# Fitting an antibody to an ArsR-type domain

How can an antibody grip a surface where charged side chains lie among hydrophobic ones? Burying a nonpolar patch can also take water away from the lysines and carboxylates beside it, a cost that polar partners must repay. This is the problem posed by a largely helical site on a bacterial HTH arsR-type domain-containing protein. All structures and outcomes here are computed, and none has been checked by experiment.

Target sequence: MEKIYIDTAKILKAISDPKRLKIVDMLSCREQCACKLQKAFAITQPTLSHDMKVLVESGLIIDRRDGKNIFYSLNPEALKEFHTIMGEIFKNKLHCVCDGHGSHEKKAAGQP

Starting antibody Fv: VH: QVQLQESGPGLVAPSQSLSITCTVSGFSLSDYMVNWVRQPPGKGLEWLGMISLSGRAFYNSALKSRLSISKDNSKSQVFLKMNSLHTDDTARYYCARRIGHDFDYWGQGTTVTVSS VL: DIVLTQSPASLSASVGETVTITCRASGNIGDNLAWYQQKQGKSPQLLVYYASKLQDGVPSRFSGSGSGTQYSLKINSLQPDDFGSYYCQHDRNNITTFGGGTKLEIK

The two are predicted to dock like this:
């Protein structure tokens, strides 16, 4: 299986959970401490640690330790790569993946 | 065909600066990130840094003060500059295309010798 | 930052043998580990990513395994073309680290 689909699926799997998706939304504005995330979701530190491990391992979230505190933020470079790939997958294409060749120029829907 | 090709000065004197250009073809620098890796003779690979899709650079912390990475998307070129060269900066310098966390295409590399 | 320690540093083996190379991470990296092959005088080539996924075009006699902090690359039935150096690699927070390498030589 082509690496691009495996990379992308790891990110999709990480955000397929409603809680993790909400965490990503909360991080879209600014960096947040682990403590604030625990309070916002009324969850224990072990539960949050698991969710954040999944998100960090996907590459979508950056972690930063500052003393005893852990801070999280979106990885803008991973986000831009993800958006680029998803945009390519969702485009209306002249040729599909099943013909084994993805180099052809894409055409707008309705083009003869 | 995805291709990357490094072009550099070959021989450089200590204390001077190194400039290497990576010219890419078969893909757009707006779609893929490029990394720089060097390899001293007989030794292992050392990651130097990355230029991201947005044009931000990330560096090996040990070398950050001496490195500058930039790109020009319209010319399909990525640039590496290293200041204050030492003889132990003698190495083969590679550029590589990044997808996700890993490097799927590499240039052939260019050898830079730092010697008086 | 994560440090990757490869062992052995060098290894001699004969064609037809099976060899295993290891990479140890200084902290838990999940499955975010890749392996590269570098033949003498050539550029590195990606073999394995996400610890166990083979890059397209890589022969099935190569296999990666491991999780957490311990990782292995296994090469079954060595061919003459397999001799060279092997590197593990990890990426986190846009920073890449390579292991020190393992040189695989003909006995």

Numbering runs sequentially along each chain rather than following an antibody scheme. Antibody residues carry the prefix VH or VL, and residues without one belong to the target. Each trial is compared with the parent sequence, the best design up to that point.

## Trial 1: VH R56W, R98H and H101N

Problem: What happens with VH R56W in CDR-H2, plus VH R98H and VH H101N in CDR-H3?

Solution: The combination is predicted to be severely damaging. In the parent, VH R56 only grazes P76 and E77, VH R98 grazes E81, and VH H101 lies loosely against K3 and E57 to G59. The variant has no reliable pose, and those light contacts do not explain so large a loss.

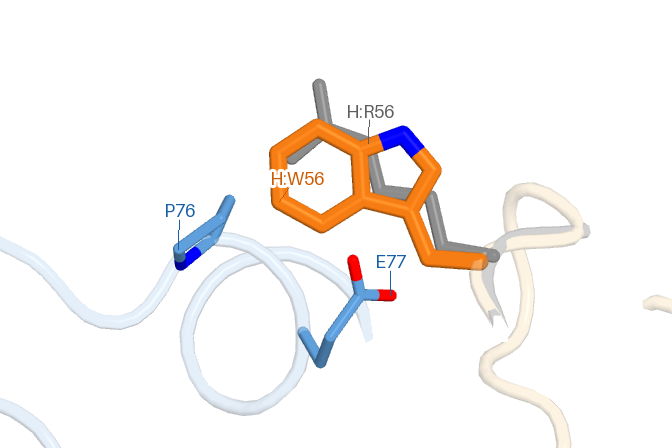
VH R56W, overlaid on the parent's pose near target P76 and E77, with the old side chain gray, the new one orange and target residues blue. In every panel, a dashed line is a polar contact in that particular model; the text counts only contacts that most of the models share.

## Trial 2: VH G100H, VL N32L and VL Y49M

Problem: How does the antibody fare with VH G100H in CDR-H3, VL N32L in CDR-L1 and VL Y49M in the framework?

Solution: Computed binding goes down sharply. The parent's VH G100 backbone hydrogen-bonds to E81, VL N32 skims E57, and VL Y49 rests on K3 and I6 while bonding to the M1 backbone. Methionine lacks tyrosine's ring and hydroxyl, but with three mutations and no dependable pose, the cause stays open.

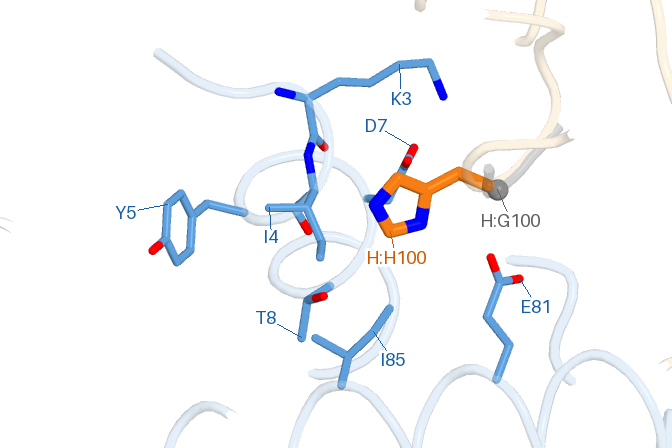
VH G100H, overlaid on the parent's pose near target D7, E81 and I85.

## Trial 3: VL N28P and D31S

Problem: What do VL N28P and VL D31S do in CDR-L1?

Solution: The calculation disfavors the pair. VL N28 hardly reaches K53 and E57, whereas VL D31 forms a salt bridge with K10. Serine cannot supply that charge, and proline may constrain the loop. Either could matter, since the variant's pose is uncertain.

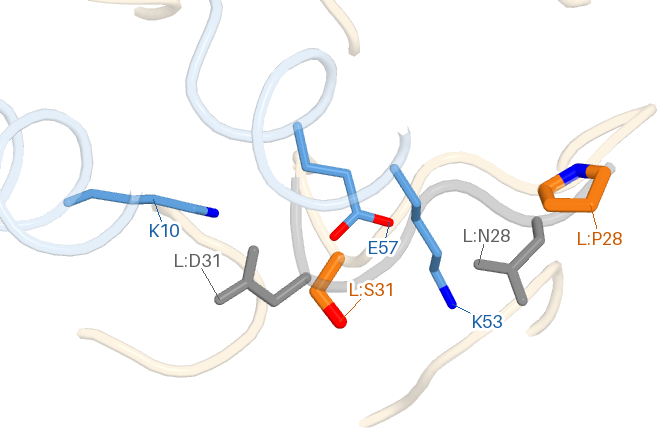
VL D31S and VL N28P with target K10, K53 and E57.

## Trial 4: VH R98Q, I99L and H101L

Problem: How does CDR-H3 respond to VH R98Q, VH I99L and VH H101L?

Solution: This set is strongly disfavored by the calculation. In the parent, VH I99 packs against K3 and I4 and bonds to K3 through its backbone, while the other two residues touch the target lightly. No trustworthy pose emerges. Both this trial and trial 1 replace VH R98 and VH H101, but neither isolates a cause.

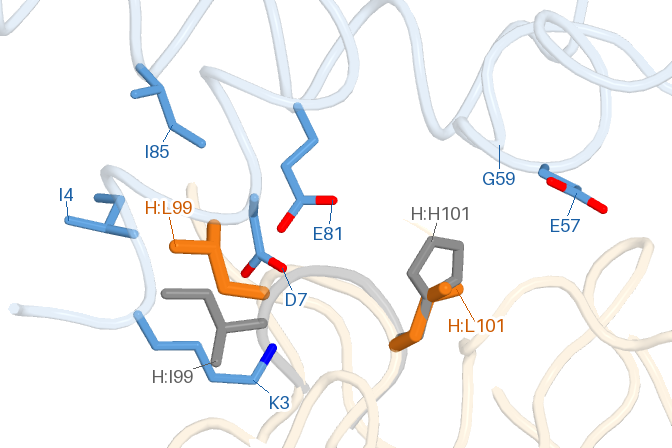
VH I99L and VH H101L, overlaid on the parent's pose near target K3, I4, E57 and G59.

## Trial 5: VH G100F

Problem: What follows when VH G100F puts an aromatic ring into CDR-H3?

Solution: Computed binding goes up by a large margin, and the variant becomes the parent sequence. Glycine offers only a backbone hydrogen bond to E81. Phenylalanine keeps it and adds packing against D7, I11, E81 and I85. The ring probably fills a vacant space between helices, covering two hydrophobic isoleucines.

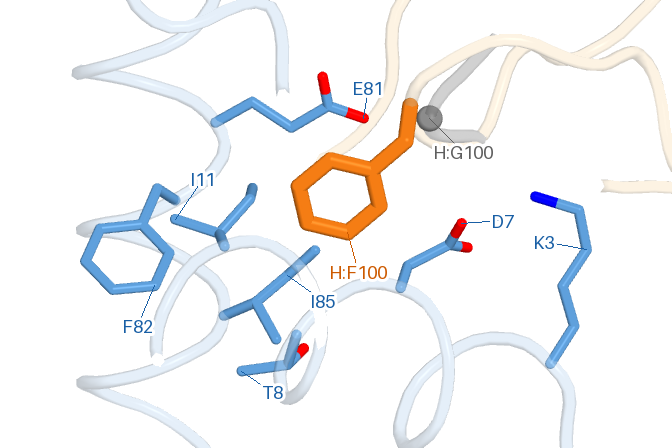
VH G100F with target D7, I11, E81, F82 and I85.

## Trial 6: VH F100L

Problem: What is the effect of an aliphatic side chain here, through VH F100L?

Solution: The mutation is predicted to be damaging, so phenylalanine stays. Leucine retains the contacts with D7, I11 and E81 but misses I85, and VH I99 loses its backbone bond to K3. Hydrophobicity alone seems insufficient without the ring's reach and shape.

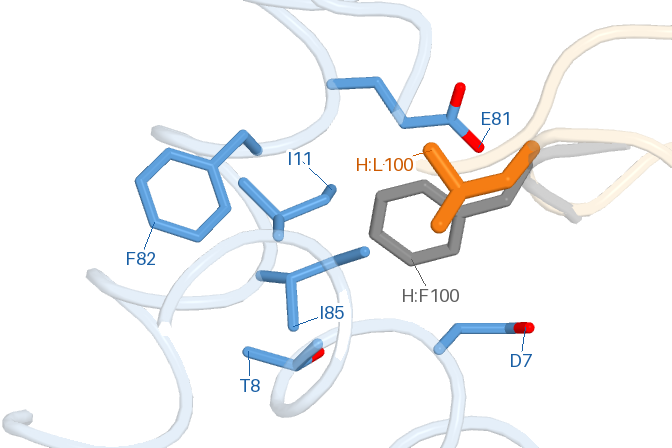
VH F100L with target D7, I11, E81 and I85.

## Trial 7: VH S52G and VL K53Y

Problem: What comes of VH S52G in CDR-H2 together with VL K53Y in CDR-L2?

Solution: The pair is predicted to be advantageous, and both mutations are carried forward. Glycine gives up serine's hydrogen bond and packing with E77, but the backbones of VH L53 and VH S54 now bond to that glutamate, and VH M33 packs against it. Removing the side chain may let the loop cradle E77. Meanwhile VL Y53 covers I6, where lysine made no lasting contact. Either change could account for the gain.

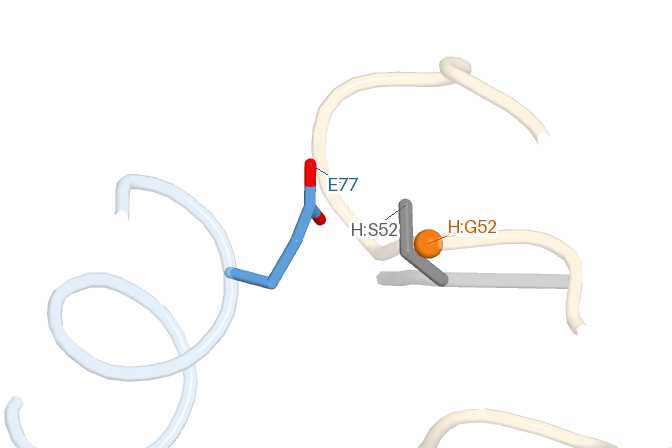
VH S52G with target E77.

## Trial 8: VH F100Y and VL N93E

Problem: How do VH F100Y in CDR-H3 and VL N93E in CDR-L3 affect the interface?

Solution: Computed binding goes down. Tyrosine preserves the ring's packing and adds a hydrogen bond to T8, though VH H101 loses its bond to the S58 backbone. VL E93 still contacts I62 and the D63 backbone, but replaces asparagine's other hydrogen bond to D63 with a nearby like charge. Repulsion is a plausible cause, although the tyrosine may contribute.

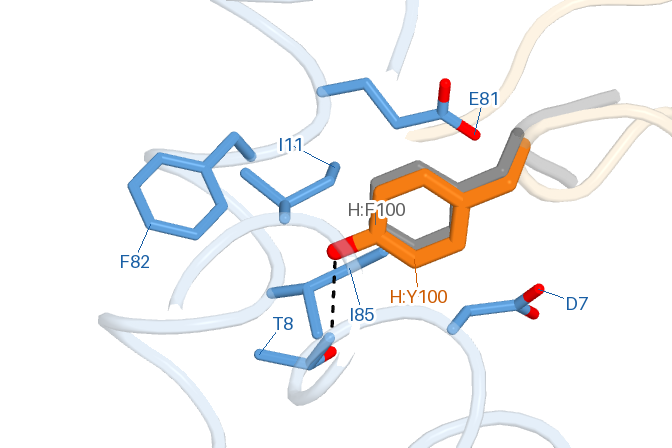
VH F100Y with target T8, I11, E81 and I85.

## Trial 9: VH F58Y, VH H101Y and VL Y50H

Problem: What results from exchanging rings with VH F58Y in CDR-H2, VH H101Y in CDR-H3 and VL Y50H in CDR-L2?

Solution: The calculation favors the trio, which enters the parent sequence. VH Y58 adds a hydrogen bond to its packing on E77. VH Y101 keeps histidine's bond to the S58 backbone and now lies against D7, K10 and S58. The smaller VL H50 stops packing against D7 but still bonds to it and covers I6 and K10. The two rings near D7 may share the space better, though no mutation is tested alone.

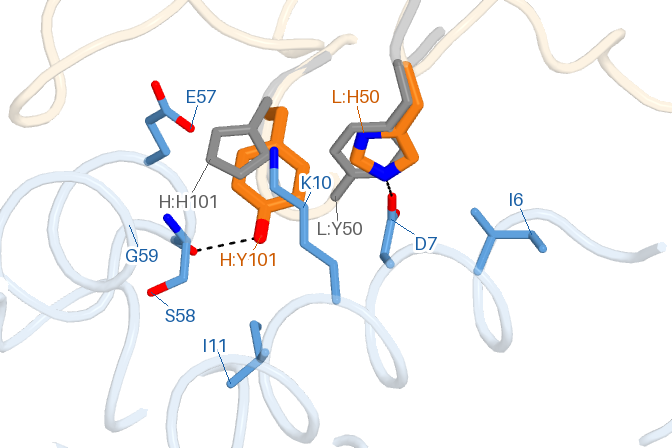
VH H101Y and VL Y50H with target I6, D7, K10 and S58.

## Trial 10: VH M33R and I99L

Problem: What do VH M33R in CDR-H1 and VH I99L in CDR-H3 bring?

Solution: They are predicted to be tolerated, with no real gain, and the parent stays. Arginine keeps methionine's contact with E77 and forms a salt bridge with E81. Leucine retains the backbone bond to K3 and adds packing against K3 and I4. Losses elsewhere, between VH Y32 and I85 and between CDR-H2 and P76, may offset these additions.

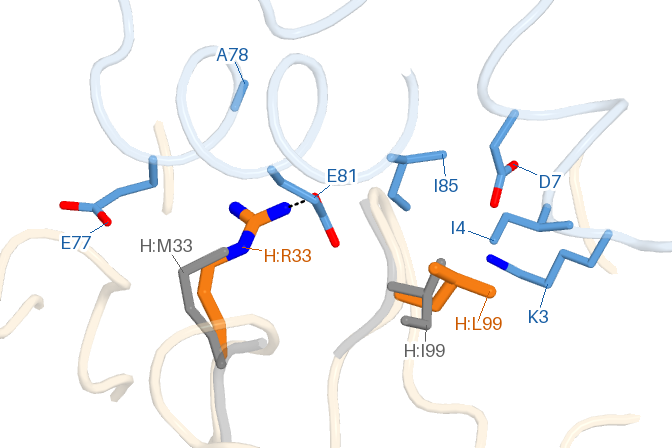
VH I99L and VH M33R with target K3, I4, E77 and E81.

## Trial 11: VH G52S and L53I

Problem: How does CDR-H2 take VH G52S and VH L53I?

Solution: The pair is disfavored by the calculation. Serine regains its hydrogen bond to E77, and isoleucine packs against K80 and E81 as leucine does, but VH positions 53 and 54 both lose their backbone bonds to E77. This mirrors trial 7 and suggests that those bonds matter more than serine's. Isoleucine's branching near the backbone could also be responsible.

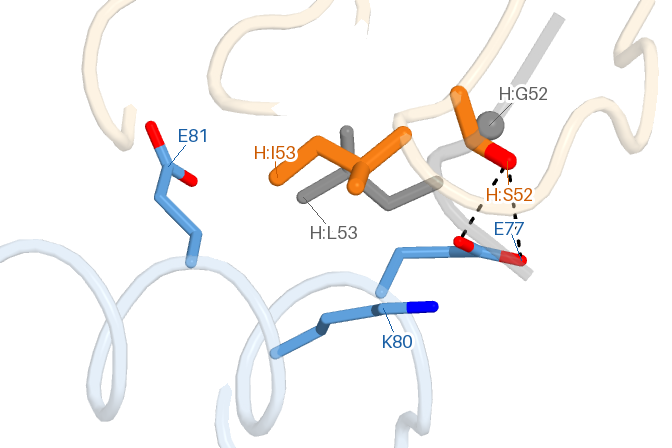
VH L53I and VH G52S with target E77, K80 and E81.

## Trial 12: VL I29F and N93I

Problem: What happens with VL I29F in CDR-L1 and VL N93I in CDR-L3?

Solution: Together they are predicted to be damaging. VL position 29 only brushes E57 with either side chain. VL I93 still packs against I62 but loses both hydrogen bonds to D63. Taken with trial 8, this suggests that this strand of the target suits a neutral polar partner, though both trials include a second mutation.

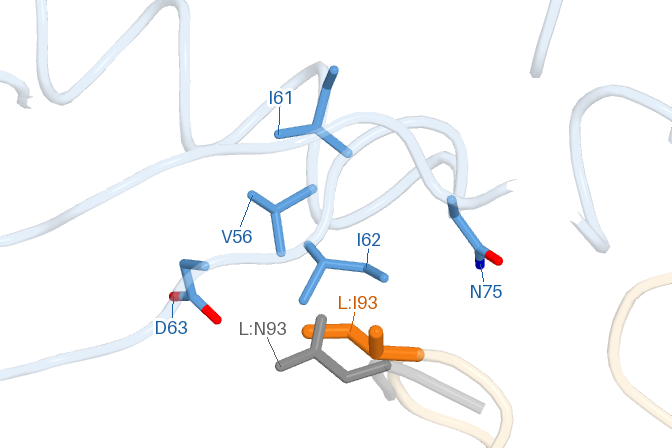
VL N93I with target I62, D63 and N75.

## Trial 13: VH S28D

Problem: Does a negative charge in CDR-H1, from VH S28D, make a difference?

Solution: Computed binding is essentially unchanged, and the mutation is not kept. Neither serine nor aspartate makes a persistent target contact, which probably explains the indifference.

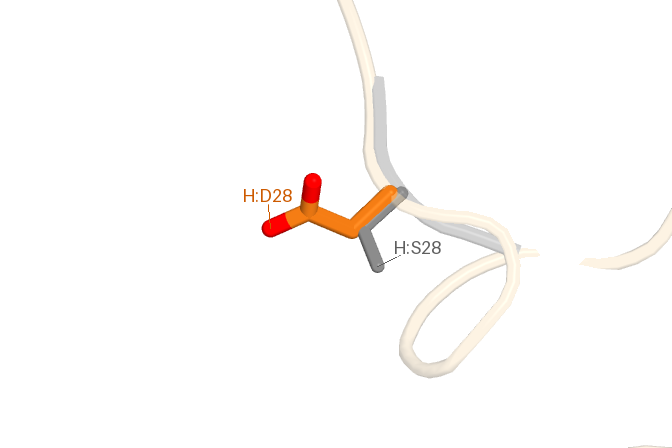
VH S28D, with no target residue close enough to draw.

## Trial 14: VH S28D, M33R and L53G

Problem: What if VH S28D and VH M33R in CDR-H1 accompany VH L53G in CDR-H2?

Solution: The combination is predicted to be tolerated but does not displace the parent. VH D28 remains out of contact. VH R33 extends its packing from E77 to A78 and E81, adding a salt bridge and a backbone bond to E81, and neighboring CDR-H1 residues gain contacts with E81 and T84. VH G53 keeps the backbone bond to E77 but gives up leucine's packing against K80 and E81, and the loop loses touch with P76. Gains and losses appear to cancel.

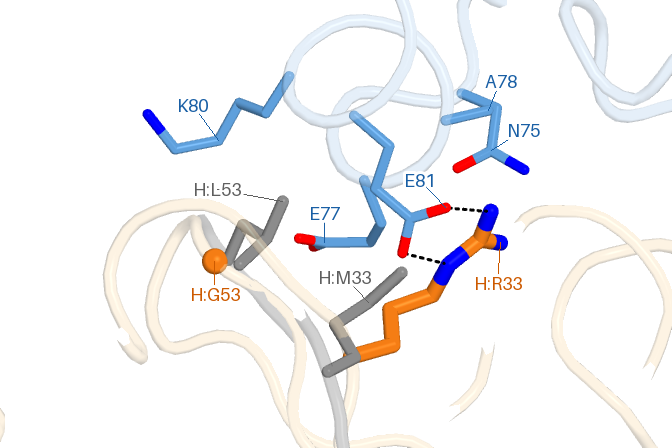
VH M33R and VH L53G with target E77, A78, K80 and E81.

## Trial 15: VL R92N

Problem: What does removing a positive charge from CDR-L3 with VL R92N do?

Solution: Computed binding goes down. Arginine forms a salt bridge with D63, while the shorter, neutral asparagine finds no stable partner. VH Y101 also shifts from D7 and K10 toward G59. The single mutation shows that the calculation values this arginine, most likely for its charge and reach.

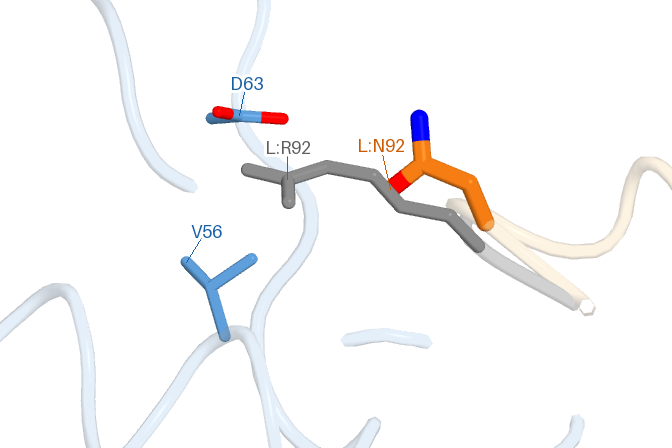
VL R92N with target V56 and D63.

## Trial 16: VH M33R and L53G

Problem: How do VH M33R and VH L53G behave with serine left at VH position 28?

Solution: The calculation again finds little difference from the parent, which is retained. As in trial 14, arginine gains a salt bridge with E81, while glycine gives up packing against K80 and E81 but keeps the backbone bond to E77. The matching result supports VH S28D being a bystander.

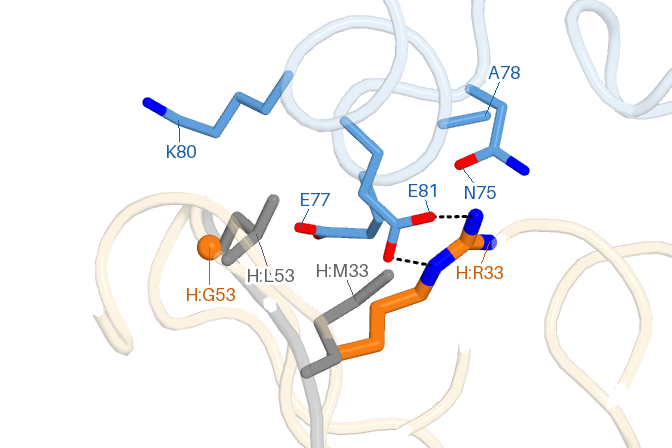
VH M33R and VH L53G with target E77, A78, K80 and E81.

## The resulting design

The best design comes from trial 9. It carries VH S52G, F58Y, G100F and H101Y, with VL Y50H and K53Y. Its modelled interface is confident, and the calculation favors it strongly over the start.

Final sequence: VH: QVQLQESGPGLVAPSQSLSITCTVSGFSLSDYMVNWVRQPPGKGLEWLGMIGLSGRAYYNSALKSRLSISKDNSKSQVFLKMNSLHTDDTARYYCARRIFYDFDYWGQGTTVTVSS VL: DIVLTQSPASLSASVGETVTITCRASGNIGDNLAWYQQKQGKSPQLLVYHASYLQDGVPSRFSGSGSGTQYSLKINSLQPDDFGSYYCQHDRNNITTFGGGTKLEIK

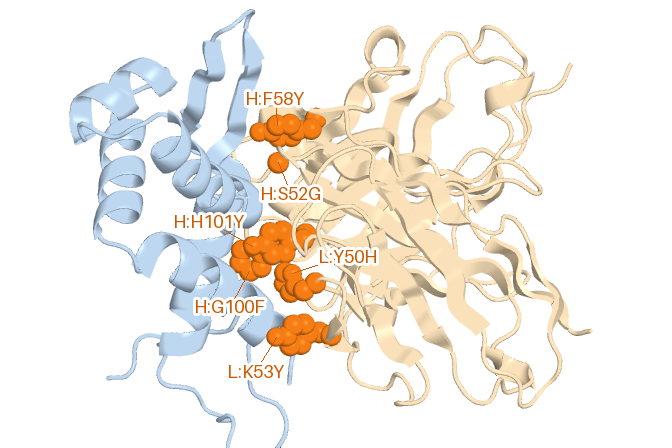
The whole final complex, with the target pale blue, the antibody pale orange and side chains that differ from the start as orange spheres.

## What this target wants

Most clearly, the predictions favor phenylalanine at VH 100, lying against I11, F82 and I85 while its backbone bonds to E81. With less certainty about each position, they favor rings at VH 101 and VL 49, 50 and 53 along the helix bearing K3, I6, D7 and K10. Around E77, they favor glycine at VH 52, backbone hydrogen bonds from VH 53 and 54, and tyrosine at VH 58.

D63 appears to want arginine at VL 92 and a neutral hydrogen-bonding side chain at VL 93. The favored designs also keep VL D31 paired with K10 and VH D102 with K3.

The predictions argue against shrinking the VH 100 ring to leucine or replacing VL R92 with asparagine. More tentatively, they discourage an acidic or hydrophobic residue at VL 93, and changes that cost E77 its bonds to the CDR-H2 backbone. A new salt bridge to E81 brings no computed gain in these variants, all of which lose packing elsewhere.